# Editing a minibinder against prefoldin subunit 6

The target is prefoldin subunit 6 from Saccharomycetales: MSAKEIESISLKFNELQTKLQESLSNRQKLETQNQENLIVLKEFNNLSDDSKIYKLTGSVLLPQDFNDAKVNVEKRLEFIKSEISKVEDLIKTTQTELETTRNSLIQLRTATGQ

The starting binder is: GIVISGGSARVIKRVARRVGRRFPNMKVVRDDDENSPLLIKVRAKSEEEAERIIRKFVAELEEELRRE

Structure prediction before any mutation:
Amino acid sequence: MSAKEIESISLKFNELQTKLQESLSNRQKLETQNQENLIVLKEFNNLSDDSKIYKLTGSVLLPQDFNDAKVNVEKRLEFIKSEISKVEDLIKTTQTELETTRNSLIQLRTATGQ
Amino acid sequence: GIVISGGSARVIKRVARRVGRRFPNMKVVRDDDENSPLLIKVRAKSEEEAERIIRKFVAELEEELRRE
């Protein structure tokens, strides 16, 4: 009874810790992507009207419309911002679940004289 | 579009960044992972001028690729 309960809650606690670490890592990756795309957007905002854009995909170089290229960077930044918000919510929820699970484990150990 | 010969996509992208630094009217705008496209900004007043710059860049790129 209590040994199986403690084992089950401990497994949940470990799962939540892994989930938190993954979420923190994902947030860092998204923050890095955000900074990289902000640099690209800054380059577009510093361009004169005389700029022509080319896209190298594989071994093919194609002209690309300047406004379309800039809009794509802006859309990517909006997507990354949304993903950061989602992962921050997940981190907050996971931290709350960890606290609750930790408290349950403490209560069970105290009840069994540990 | 302009087809670039002389290497794999991965090698072409690496060498393109290196050769692009030699062109003062050109800047590589996006640096990304292995599978992402490379975005190249060219300062030019016309499409004709931009194409001339790009063709010179491709010629130098292909020369460098032969050395790889």

All structures and binding effects described here are computed predictions, and none has been measured in an experiment.

## Trial 1: L to V at position 39

Q: With L to V at position 39, does the binder become less sticky toward the target?

A: Yes, it is predicted to be less sticky. L39, on the binder's second strand, rests against target F44 and K55. Valine leaves the binder without a reliable placement, perhaps because it is too short to reach them.

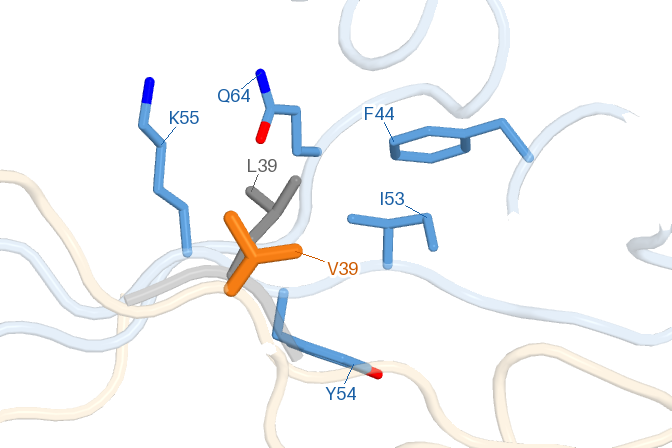
L to V at position 39, with the old side chain gray, the new one orange, and target residues including F44 and K55 blue. Only one of the repeated predictions is pictured each time, with dashes for its possible hydrogen bonds; the text goes by what most predictions agree on, which may be fewer bonds.

## Trial 2: G to I at position 1

Q: Does G to I at position 1 improve binding, or is it a liability?

A: It's a predicted liability. The binder's terminal glycine only grazes target L61 and L62. With isoleucine the complex becomes uncertain, and those faint contacts do not explain why.

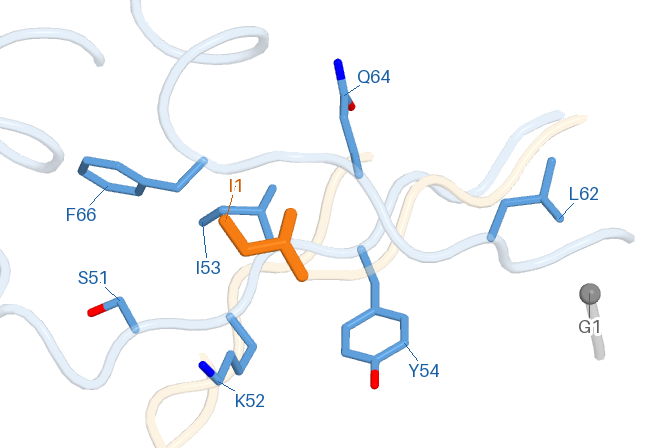
G to I at position 1, overlaid on the parent's pose, near target Y54, L62 and Q64.

## Trial 3: V to A at position 42

Q: Would swapping the parent sequence for the variant with V to A at position 42 improve our hit?

A: No, a setback is expected. Binder V42, on the second strand, pairs its backbone with target K52 and leans on target Y54. Alanine yields no dependable binding arrangement, possibly because a lone methyl group gives this strand too little support.

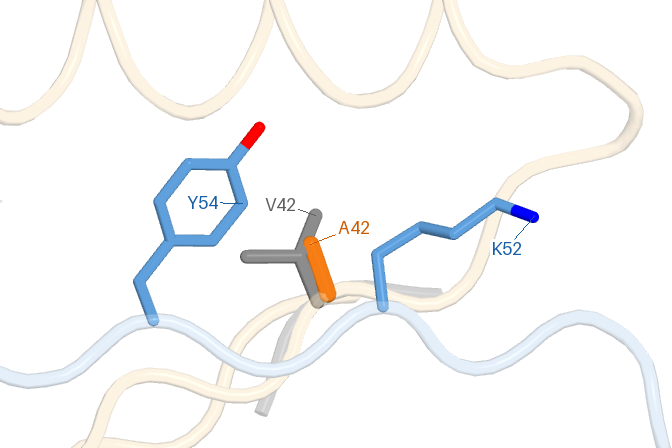
V to A at position 42, overlaid on the parent's pose, beside target K52 and Y54.

## Trial 4: V to P at position 42

Q: Does V to P at position 42 make the binder less sticky?

A: Yes, far less sticky in the prediction, and no clear complex emerges. Proline lacks a backbone NH and fits strands poorly, so it probably disrupts the pairing that valine makes with target K52.

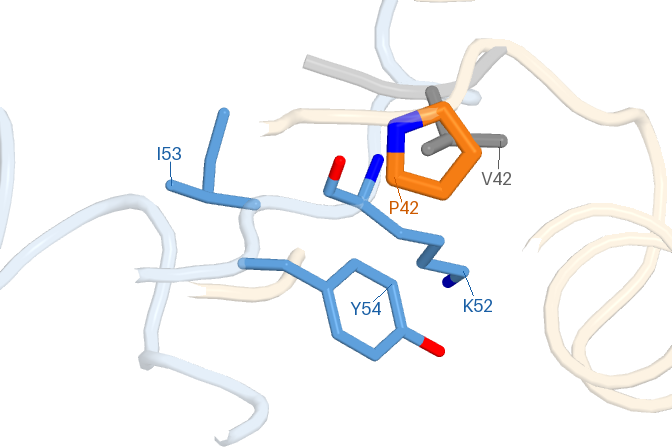
V to P at position 42, overlaid on the parent's pose, beside target K52, I53 and Y54.

## Trial 5: I to F at position 54

Q: Does I to F at position 54 help binding, or is it a liability?

A: It's a large predicted liability. I54, on the binder's second helix, nestles against target Y54 and L61. The phenylalanine variant cannot be placed with confidence, suggesting that its rigid ring is too bulky for this space.

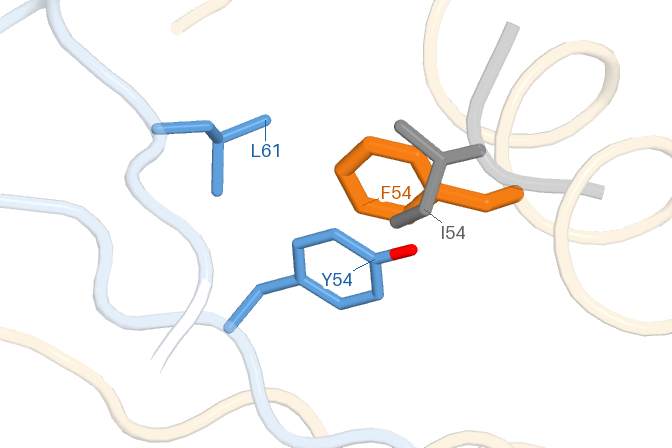
I to F at position 54, with target Y54 and L61.

## Trial 6: L to W at position 39

Q: Would adopting L to W at position 39 improve our hit against the target?

A: Yes, an improvement is predicted. Tryptophan keeps leucine's contacts with target F44 and K55 and adds target V40, I53, Q64 and A69. Its broad ring appears to fill a largely hydrophobic space between the target's helices and strands, consistent with the smaller valine doing worse. This variant becomes the parent sequence.

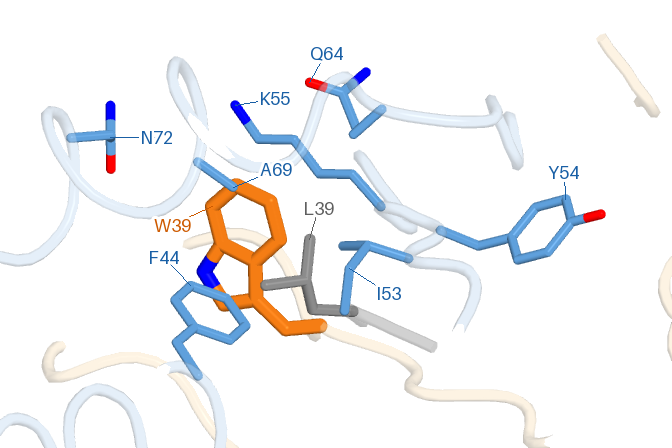
L to W at position 39, among target F44, I53, K55, Q64 and A69.

## Trial 7: I to H at position 2

Q: With I to H at position 2, does the binder become less sticky?

A: No, it is modelled as about equally sticky. Either loop residue forms a backbone hydrogen bond with target L61, which may explain the tolerance. Binder E51 gains a hydrogen bond to target Y54, and binder F57 meets target L61, without evident benefit. The parent sequence keeps isoleucine.

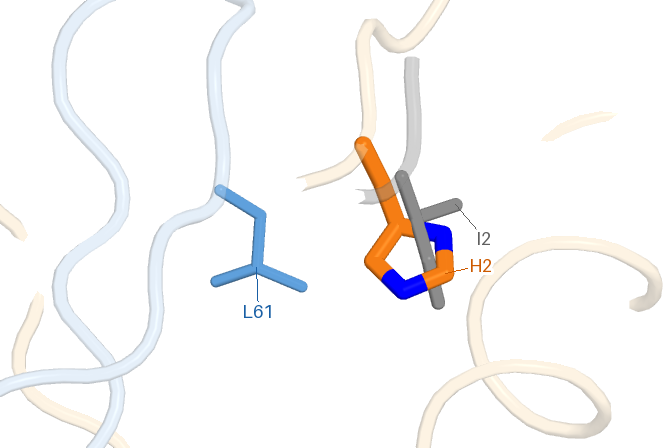
I to H at position 2, next to target L61.

## Trial 8: K to I at position 41

Q: Does K to I at position 41 improve binding, or is it a liability?

A: It improves predicted binding. On the binder's second strand, lysine forms a salt bridge with target E43 and lies against target L47, S51 and I53. Isoleucine instead sits against target F44 and L47. A nonpolar, strand-favoring side chain on this hydrophobic patch seems worth more than the salt bridge. The edit is carried forward.

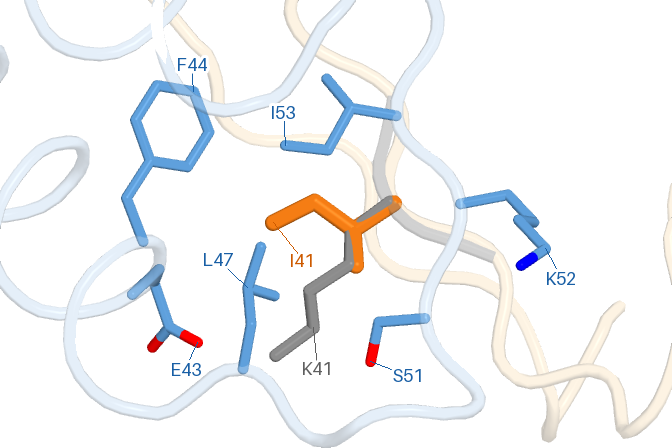
K to I at position 41, with target E43, F44, L47 and I53.

## Trial 9: V to R at position 42

Q: Would replacing the parent sequence with the V to R variant at position 42 improve our hit?

A: No, it is a computed setback. Arginine loses the backbone bond to target K52 and the contact with target Y54, and only brushes target S51. Binder W39 and I41 also leave target F44, so the long, charged side chain may unseat the strand.

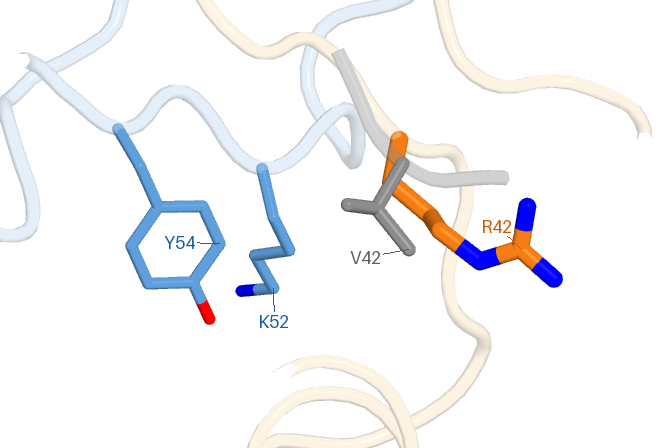
V to R at position 42, with target K52 and Y54.

## Trial 10: R to G at position 30

Q: Is the binder less sticky with R to G at position 30?

A: No, it is predicted to become far stickier. In this binder loop, arginine only skims target E36, and glycine skims target E36 and V40. The gain appears next door, where binder D31 now meets target Q33 and E36 and forms a salt bridge with target R76. Glycine's flexibility plausibly lets the loop bring D31 into place. The edit joins the parent sequence.

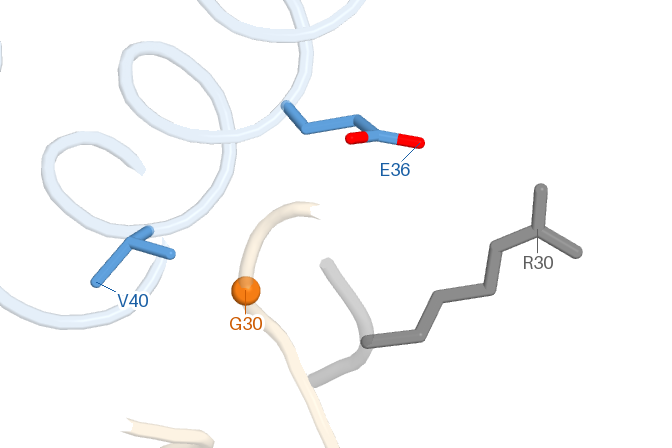
R to G at position 30, near target E36 and V40.

## Trial 11: I to V at position 54

Q: Does I to V at position 54 improve binding, or is it a liability?

A: Neither; it's predicted to be neutral. Valine still touches target Y54 but no longer reaches target L61. This helix position seems to tolerate trimming better than the bulk of phenylalanine. Isoleucine stays.

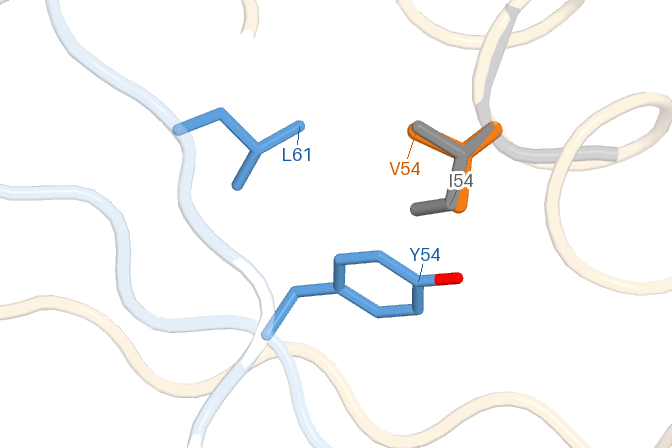
I to V at position 54, with target Y54 and L61.

## Trial 12: D to R at position 31

Q: Would taking up D to R at position 31 improve our hit?

A: No, a large setback is predicted. The binder's aspartate contacts target Q33 and E36, hydrogen-bonds to target N37 and pairs with the positive charge of target R76. Arginine keeps only the E36 contact, and binder D32 loses its hydrogen bonds too. Reversing the charge probably turns attraction to R76 into repulsion.

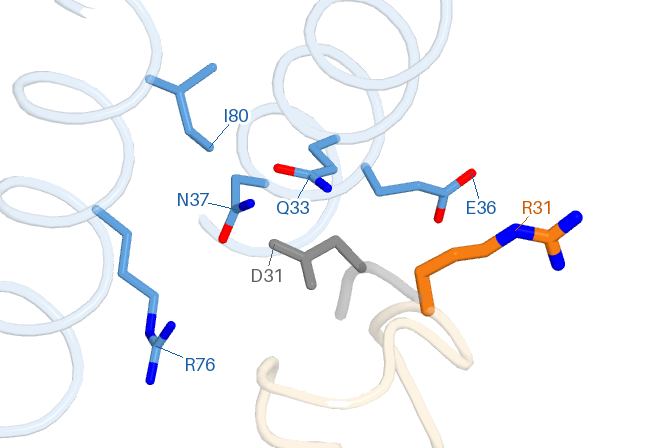
D to R at position 31, with target Q33, E36, N37 and R76.

## Trial 13: V to N at position 42

Q: With V to N at position 42, does the binder lose stickiness?

A: No, it is expected to be about as sticky. Asparagine loses contact with target Y54 but preserves the backbone bond to target K52, while binder I40 picks up Y54. Strand pairing may therefore matter more here than hydrophobicity, although this parent could also be more forgiving than earlier ones. Valine stays.

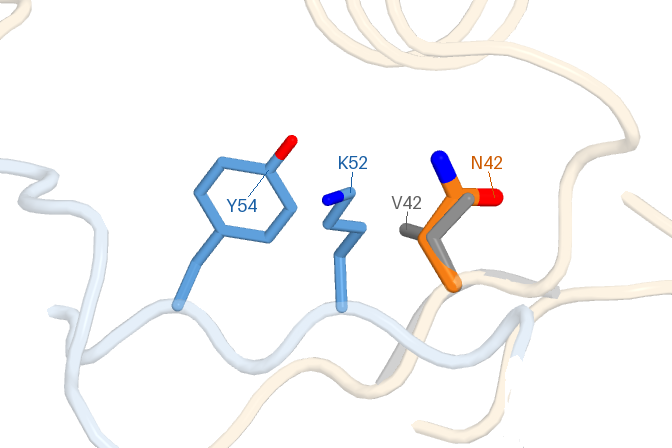
V to N at position 42, with target K52 and Y54.

## Trial 14: I to L at position 40

Q: Is I to L at position 40 a help to binding or a liability?

A: Neither; the modelled effect is neutral. Both residues join the binder's second strand to the backbone of target Y54. Leucine also reaches target L61, which apparently adds little, and the edit is not kept.

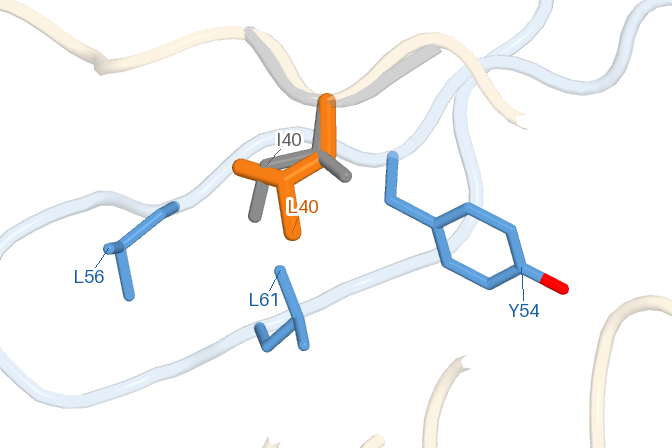
I to L at position 40, with target Y54, L56 and L61.

## Trial 15: D to E at position 31

Q: Would swapping in the variant with D to E at position 31 improve our hit?

A: No, it is predicted to be a lateral change. Glutamate retains the salt bridge to target R76 and the hydrogen bond to target N37. It adds a bond to target Q33 but lies near the like-charged target E36, and binder D32 loses its hydrogen bonds. Negative charge seems more important than length. Aspartate stays.

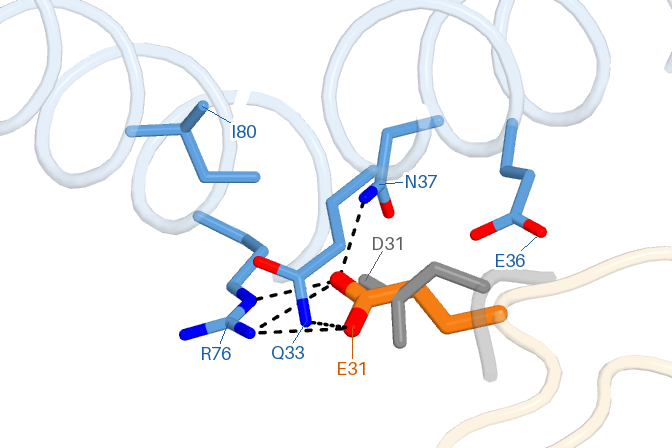
D to E at position 31, with target Q33, E36, N37 and R76.

## Trial 16: S to A at position 36

Q: Does S to A at position 36 leave the binder less sticky?

A: No, computed stickiness is about equal. Either small loop residue rests against target R76, so the hydroxyl looks dispensable. Binder D33 gains a salt bridge to that arginine without a clear advantage, and serine remains.

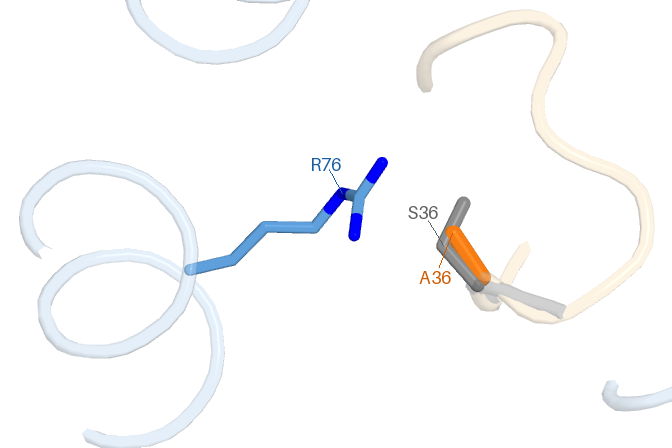
S to A at position 36, beside target R76.

## Trial 17: D to G at position 31

Q: Does D to G at position 31 improve binding, or is it a liability?

A: It's a liability in the prediction. Glycine gives up aspartate's hold on target Q33, E36, N37 and R76. Binder D33 steps in to bond with target Q33 and R76, which may be why removing the charge costs less than reversing it.

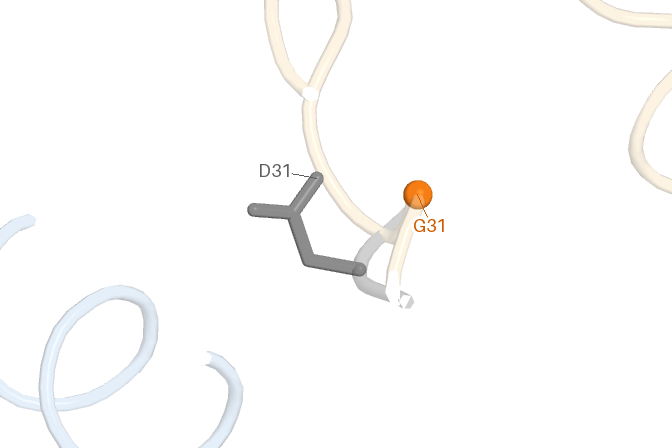
D to G at position 31, with the old binder overlaid on the new pose and no target residue close enough to draw.

## Trial 18: E to H at position 47

Q: Would moving to the variant with E to H at position 47 improve our hit?

A: No, a lateral change is expected. On the binder's second helix, glutamate hardly reaches target K52, whereas histidine lies against it. That closer contact seems to count for little, and glutamate is retained.

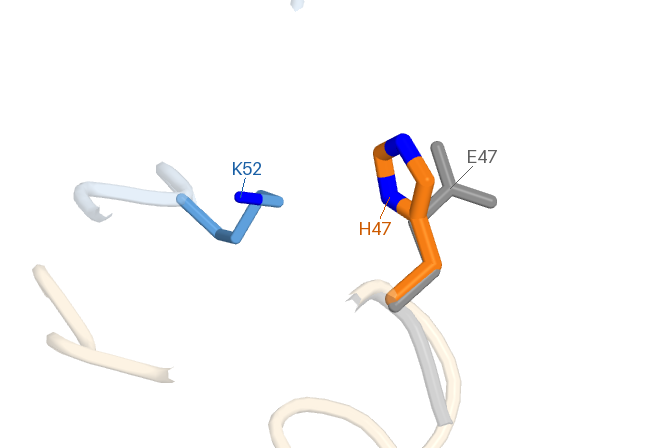
E to H at position 47, beside target K52.

## Trial 19: L to G at position 38

Q: With L to G at position 38, does the binder become less sticky?

A: Yes, it is predicted to be less sticky. This second-strand position keeps its backbone bond to target L56 but loses its side-chain contact there. The missing hydrophobic packing, perhaps together with a floppier strand, is the likely cost.

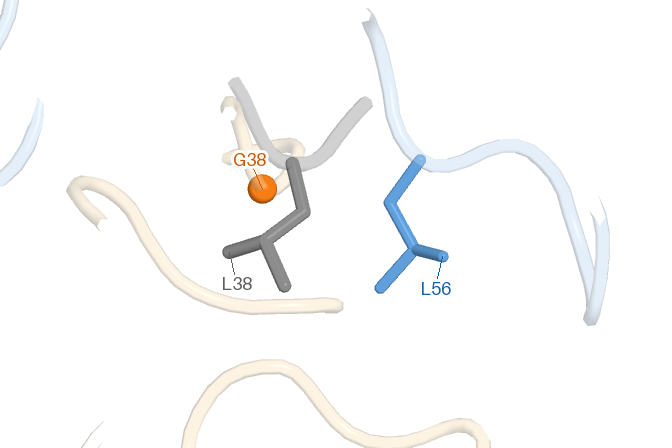
L to G at position 38, beside target L56.

## The resulting design and what the target wants

The best design combines L to W at position 39, K to I at position 41 and R to G at position 30. It is predicted to bind far better than the start, with a confidently modelled interface.

Its sequence is: GIVISGGSARVIKRVARRVGRRFPNMKVVGDDDENSPLWIIVRAKSEEEAERIIRKFVAELEEELRRE

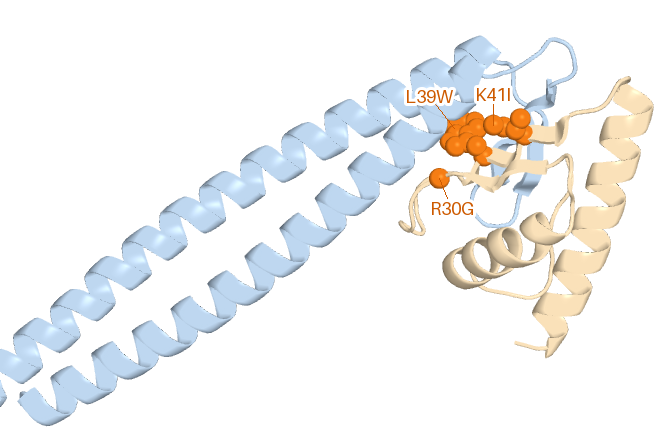
The whole final complex, with the target pale blue, the binder pale orange and side chains that differ from the start as orange spheres.

The predictions favor a binder strand whose positions 38, 40 and 42 pair with the backbone of target L56, Y54 and K52. Along it, they favor leucine at 38, a large aromatic at 39, isoleucine or leucine at 40, and isoleucine at 41 against target F44 and L47. Binder position 42 accepts valine or asparagine, and 54 suits isoleucine or valine. In the binder's loop, they favor glycine at 30 followed by an acidic residue at 31, facing target N37 and R76.

The binder choices they disfavor are isoleucine at 1, arginine or glycine at 31, smaller side chains at 38 or 39, alanine, arginine or especially proline at 42, and phenylalanine at 54.